# Minibinder design against a peptidase M3A/M3B catalytic domain-containing protein

The target was a peptidase M3A/M3B catalytic domain-containing protein from Bilateria.

Target sequence, possibly a single domain: MAAAKKFQQGNSRGLAPWDVLHFTRILRQNKCEVSANILAPYFSLGAVMEGLSGLLHNLYDVTLEVEEPTPGELWATDIYKLAVKHGSEGVLGHIYCDFYERVGKPHQDCHFTIRGGKCLPDGSYQNPVVVLHLNLPSPSWSCPSLLTPSMVENLFHEMGHALHSMLARTQYQHVTGTRCSTDFAEVPSILMESFAQDPRVLSTFARHYKTGDKMPADLLEKMIAARSIFAASEMQLQTFYALLDQHLHGAERWSSSVSTTQILEEVQNKYYGLPYVKNTAWQLRFGHLVGYGAKYYSYLLSRAVASWIWQEYFAEDPFSREMGEKYRVEVLSHGGGKPPRALVEDFLERSVESGSTVRALMTDLDQRKCQVAAAFS

Starting binder sequence: MSKEFRELLENIEDYFRSDKFFAKVFYKRKRKALKRYIKDNPDSKDEIEEFIEAFDDLFEKFR

Modelled complex:
């Protein structure tokens, strides 16, 4: 409590890298941090999938149903074939879930399209087929796959991409689902993270795999509070990298005499309010910006847009069919077939500008840090 | 049936009670694996067939 108040009073502009370590120690000292091993028994994969299917039913009248594959259809053991079923439209498509870690499997969580949706020449519709590629813990005979909160969030994130493909109804396969422009490709997936972080959503499925007991409300609150703190710190760091990347790649702001270290010092002093210390581990993080280009900026833009959609349409009631249908029809159904900026601006009824969006995220992040720090008091 | 198999059935019952989404696929895939194990380990046939009967009864209870 005292440490959280001191943190709030001493850093109104943002978190420095060493503040993250200090704040983590404060959380541990106040026994607010909860081990993933204590939480995972409440997040069995089957329970999480039941909860996700229930959420989609509320939002879109869609359920996820396990289907039996035909012999030889699957490329590995323990792959699950899911039908995406709409209450009145029937099967919209299929998701093949390659959930579990195994030797030789790439470690990157992702999704990919086997077949996009399109209108066929005879007037019928070819349903999309998507694969989810995750690295969840393998189950045993006596223990299901038990997910950490981060794994639940990643599952919801990748399902956001899969559902974008399933709910898009475009004429041409190359614009269906996740084939929209880079600037907005992550909006559906990041929005699903907000549902995975909501206590009302989590409480519909968070139950102990052995006893069936619901996750205790105080344990759920501690989990969410701790994750909100680290999410705010991560967003600040990503925003800083996005601003730094814009300065490094701005042609008119570069000269051959300006070093990357001088630019880092300038951006850090301007946006963090703390003096840059030369030859620190901070420079090692700087090296990871090479090769990412505008991707940091596009990701943060998607995150800001998803946050606005959440706050305006879903934060009051994350189970609203009315808001879910509005989002599906006005945003998801177009896939990449409508200009993404216009689509989002029409849905939000506001202008979305890249530079001002990043600066607004920095301002909101500072306010969130104060609120989160106070919540641990 | 051994103590280990009885404890395994109790754990599987907890699965069926609290994790319905995959129950049918779990049952079918595990049942097939047990049949394959008998083929490779015939000395275990009687005990494993007793387990399969209990497993079948348990799944039918939670259908």

All structures and binding effects here are computed predictions, not experimental findings.

## The hydrophobic patch and the W141 loop

The first variant combined Y15K in binder helix 1 with F22V, K28F and R29K in helix 2, and its predicted affinity fell sharply. It could not be placed reliably on the target. Binder F22 had filled a largely hydrophobic patch formed by target L45, G46, M49, V66, Y80 and F99. Valine may have been too small there, although the accompanying changes could also have been responsible.

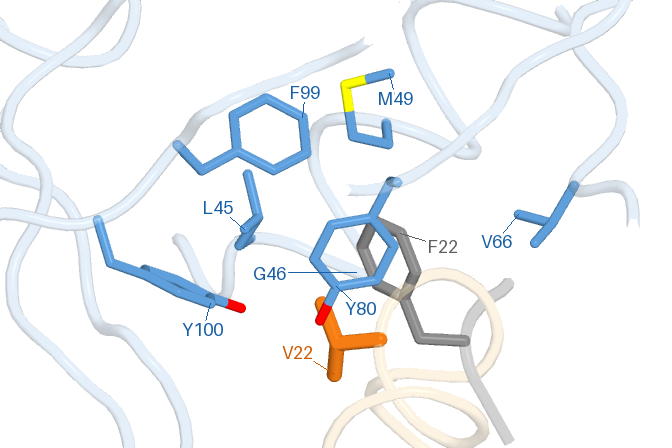
Binder change F22V, with the old side chain in gray, the new one in orange, and target residues including L45, M49, Y80 and F99 in blue. The close-ups each come from a single predicted structure, whose polar contacts are dashed; the discussion ignores those that don't recur across predictions.

With the starting design as the baseline, K30M in helix 2 lowered predicted affinity. Methionine lay against target loop residue W141, as lysine had. Binder A33 gained contact with that tryptophan while binder L34 lost it, an exchange that did not clearly explain the decline.

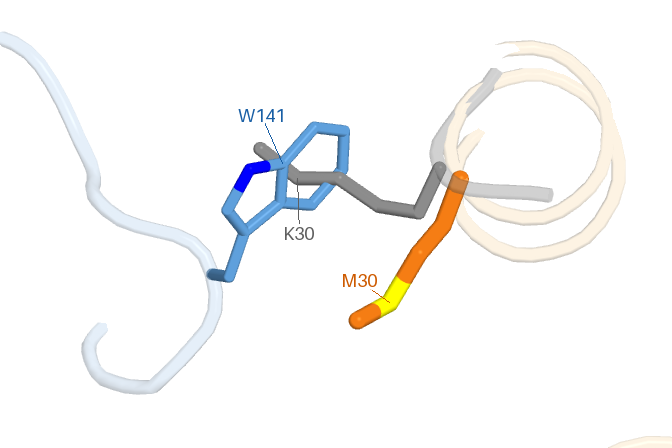
Binder change K30M beside target W141.

Predicted affinity for the combination of L8E, F21K, K30F and L34K was severely compromised, and no dependable pose emerged. Binder L8 and L34 had touched target W141, while binder F21 had rested against target M49, L64, V66 and L82. Putting charges on these nonpolar surfaces was probably costly. The starting design was kept.

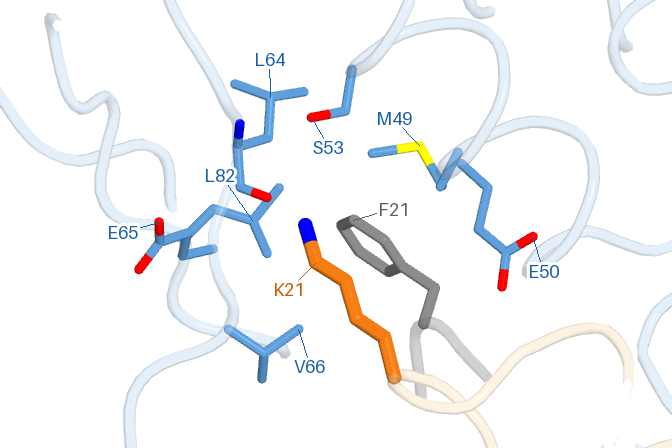
Binder change F21K, laid onto the earlier pose, near target M49, E50, L64, V66 and L82.

When the binder carried N11D and Y15Q in helix 1, its predicted affinity rose. D11 kept the contact with target S142 and added a salt bridge to target K210. Where tyrosine had leaned on target C143 and P144, Q15 retained P144 and hydrogen-bonded to the backbone of target W141 and S142. An amide suits the exposed backbone of a loop, but either change could have supplied the gain. Both were carried forward.

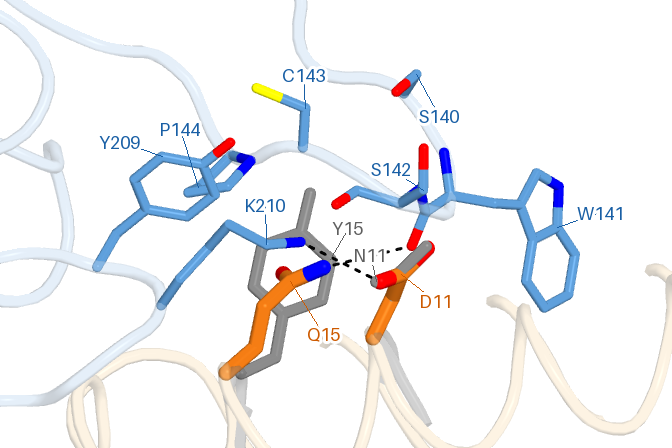
Binder changes Y15Q and N11D beside target S140 to P144, Y209 and K210.

## The surface around G46 and M49

Against the best design so far, D11E, D19E, R29K and K30Q together greatly lowered predicted affinity. E11 lost the salt bridge to target K210, K29 lacked arginine's hydrogen bond to the target I79 backbone, and Q30 let go of target W141. In the binder's loop, E19 preserved the hydrogen bonds to target S44 and G46, so the damage may have come mainly from the other positions.

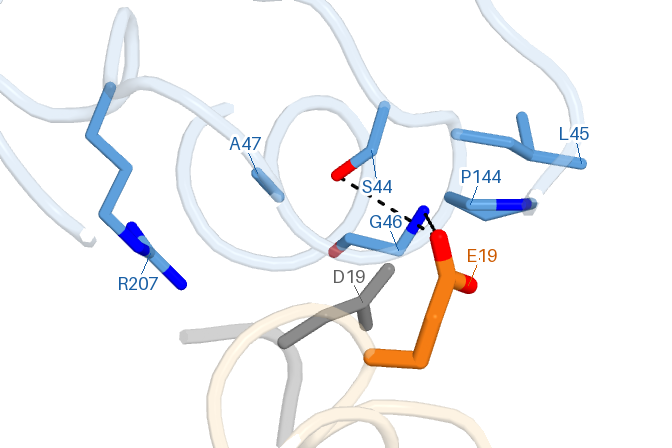
Binder change D19E near target S44, G46 and P144.

Predicted affinity for F21M, near the start of helix 2, was improved. Methionine gave up target G46 but kept M49, E50, L64, V66 and L82, and its backbone hydrogen-bonded to target E50. A flexible nonpolar chain may have fitted between the target's helix and strands better than a rigid ring. Elsewhere, binder I12 reached target W141, and binder Q15 traded its bond to the target S142 backbone for one to S140. This variant became the best design so far.

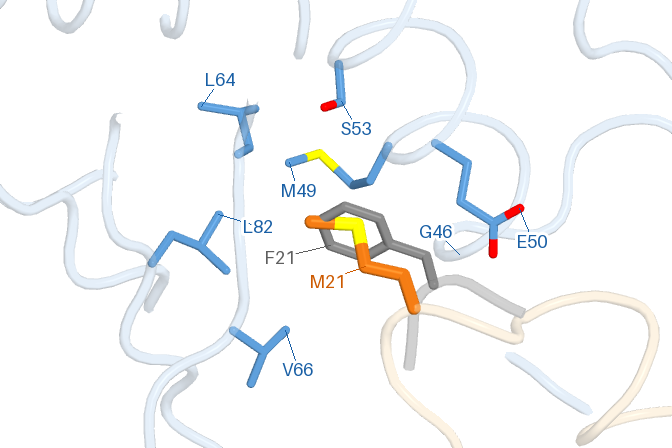
Binder change F21M among target M49, E50, L64, V66 and L82.

## The W141 loop and the acidic residues E50 and D78

With F26R in helix 2, the binder's predicted affinity fell. Phenylalanine had only grazed target S140 and W141, whereas arginine settled against target Y80 and P139. However, binder Q15 lost its bond to target S140, binder D19 its bond to target S44, and binder M21 its contact with target V66. In this setting, those losses apparently outweighed the local gain.

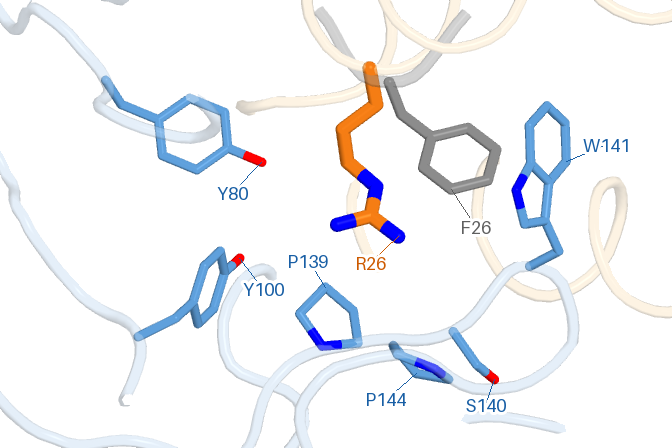
Binder change F26R near target Y80, P139, S140 and W141.

Relative to the best design so far, K20D with L34R lowered predicted affinity steeply, leaving the binding pose uncertain. The backbone of binder K20 had bonded to target E50, and binder L34 had touched target W141. Aspartate may have been repelled by E50, or arginine may have been a poor substitute for leucine beside the tryptophan.

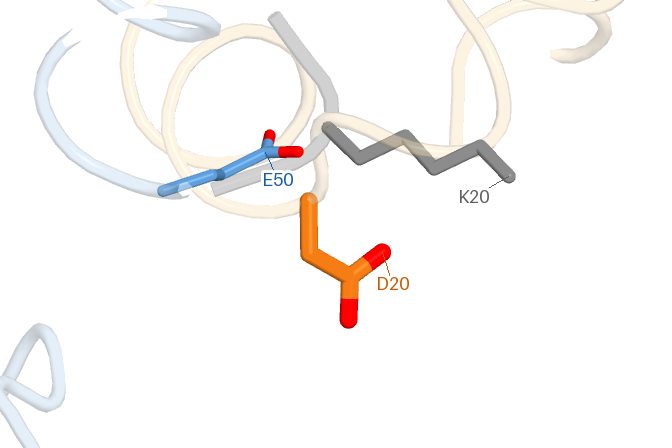
Binder change K20D, laid onto the earlier pose, beside target E50.

Predicted affinity for I12V in helix 1 was essentially unaltered. The smaller valine still reached target W141, and binder F51 and F55 also came into contact with that ring, perhaps making up for the missing methyl group. I12 was retained.

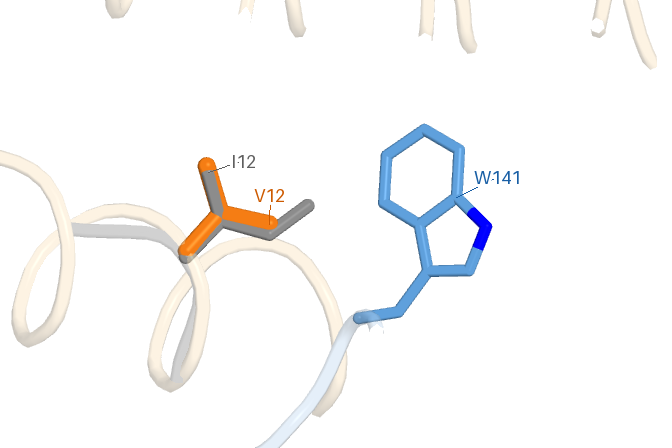
Binder change I12V beside target W141.

When the binder carried K20R, F26R, R29K and K30M, all in helix 2, its predicted affinity rose. R20 lost the backbone bond to target E50 and found no lasting partner. R26 lay against target P139 and hydrogen-bonded to the S140 backbone. K29 replaced the bond to the target I79 backbone with a salt bridge to target D78, while M30, joined by binder A33, contacted target W141.

F26R and K30M had each been unfavorable alone, so their effects seemed to depend on their neighbors. The new polar contacts plausibly helped, but no single change could be credited. The whole set was carried forward.

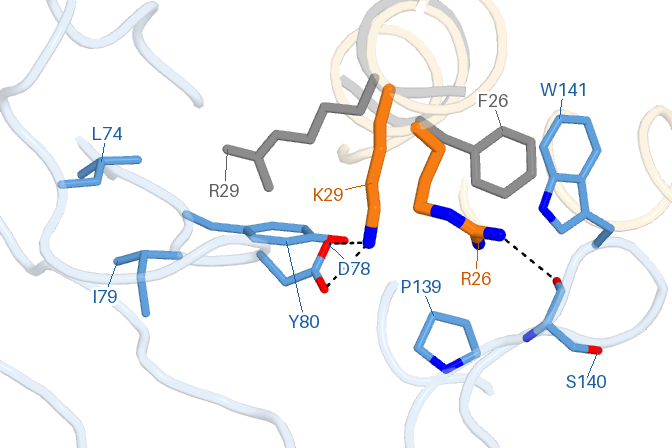
Binder changes R29K and F26R near target D78, I79, Y80, P139 and S140.

## Polar contacts at S44, S140 and K210

With the new best design so far as the baseline, Q15F, R17Y, D19V and M21Y sharply lowered predicted affinity. No trustworthy pose was found. Phenylalanine could not reproduce binder Q15's side-chain bonds to the target S140 and W141 backbone, nor could valine replace binder D19's bonds to target S44 and G46. Tyrosine may also have crowded the site occupied by binder M21. Binder R17 had only brushed target K210.

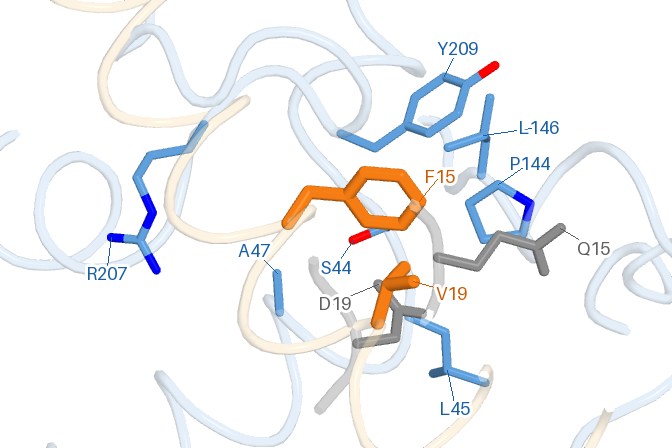
Binder changes Q15F and D19V, laid onto the earlier pose, near target S44, L45, P144 and Y209.

Predicted affinity for D14F, Q15A, S18D and M30S together was heavily compromised. F14 stayed against target K210 but lost the salt bridge, and A15 touched target S142 without glutamine's hydrogen bonds. S30 still met target W141. D18 gained a salt bridge to target R207 and a hydrogen bond to target S44, while binder D19 lost its own bond to that serine. The new polar contacts apparently did not repay the losses.

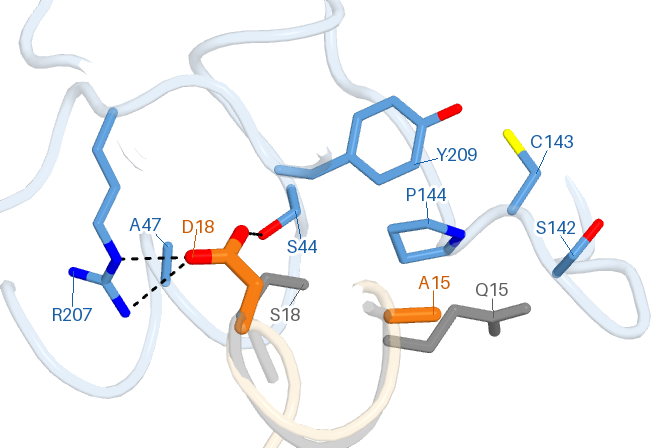
Binder changes S18D and Q15A near target S44, S142, P144, R207 and Y209.

When the binder carried R26V alone, its predicted affinity fell steeply. Valine scarcely reached target Y80 and lost arginine's contacts with target P139 and S140. The binder also shifted, separating its Q15 from target C143 and loosening its K29 from target D78. This suggested that, in this version of helix 2, arginine's reach and hydrogen bonding helped hold the pose.

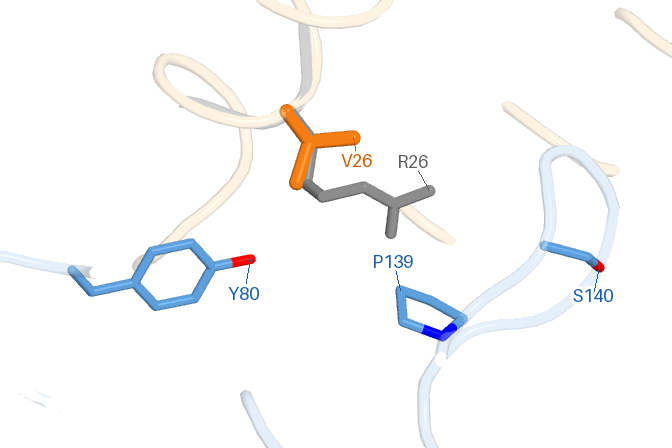
Binder change R26V near target Y80, P139 and S140.

Compared with the best design so far, D11Q, I12V, D14L and R26Y greatly lowered predicted affinity. Q11 and L14 still touched target S142 and K210, respectively, but neither could form a salt bridge. Y26 contacted target W141 and bonded to its backbone, whereas binder Q15 lost its bond there and V12 no longer held steady contact. Since I12V alone had been tolerated earlier, the lost charge pairs and the replacement of R26 were the likelier causes.

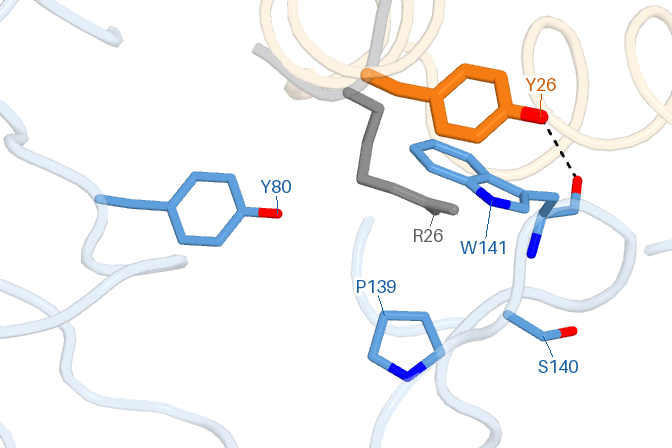
Binder change R26Y near target Y80, P139, S140 and W141.

## The whole interface

The best design overall carried N11D, Y15Q, K20R, F21M, F26R, R29K and K30M. Its predicted binding was far better than that of the starting design, and its interface was modelled with confidence.

Final binder sequence: MSKEFRELLEDIEDQFRSDRMFAKVRYKKMRKALKRYIKDNPDSKDEIEEFIEAFDDLFEKFR

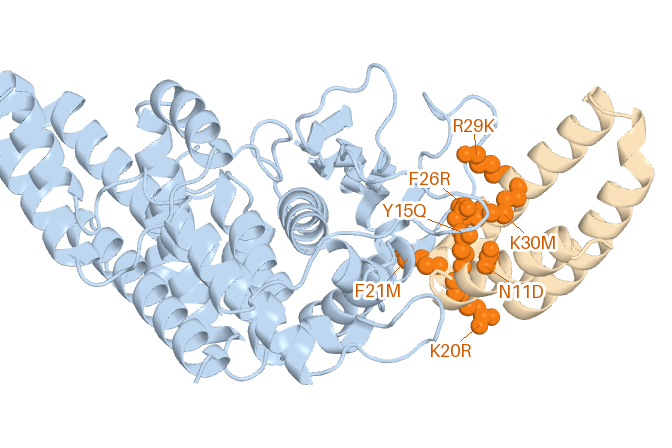
The final complex, with the target in pale blue, the binder in pale orange, and side chains that differ from the start as orange spheres.

The predictions favored nonpolar side chains on the target patch around M49, V66 and Y80, supplied by binder M21, F22 and V25, with methionine preferred to phenylalanine at position 21. Binder L8, I12, M30, A33 and L34 formed another nonpolar cluster around target W141.

Around these clusters, the favored binder placed acidic D11 and D14 against target K210, and basic K28 and K29 against target E68 and D78. Binder Q15 and R26 offered long hydrogen-bond donors to the backbone of the target's W141 loop, while binder D19 bonded to target S44 and G46.

The predictions disfavored variants that put charges at binder positions 8, 21 or 34, shrank F22, or removed these polar partners, although most of that evidence came from combined changes. R26 and M30 were favored only when introduced together with R20 and K29, and once that set was present, shortening R26 to valine was strongly disfavored.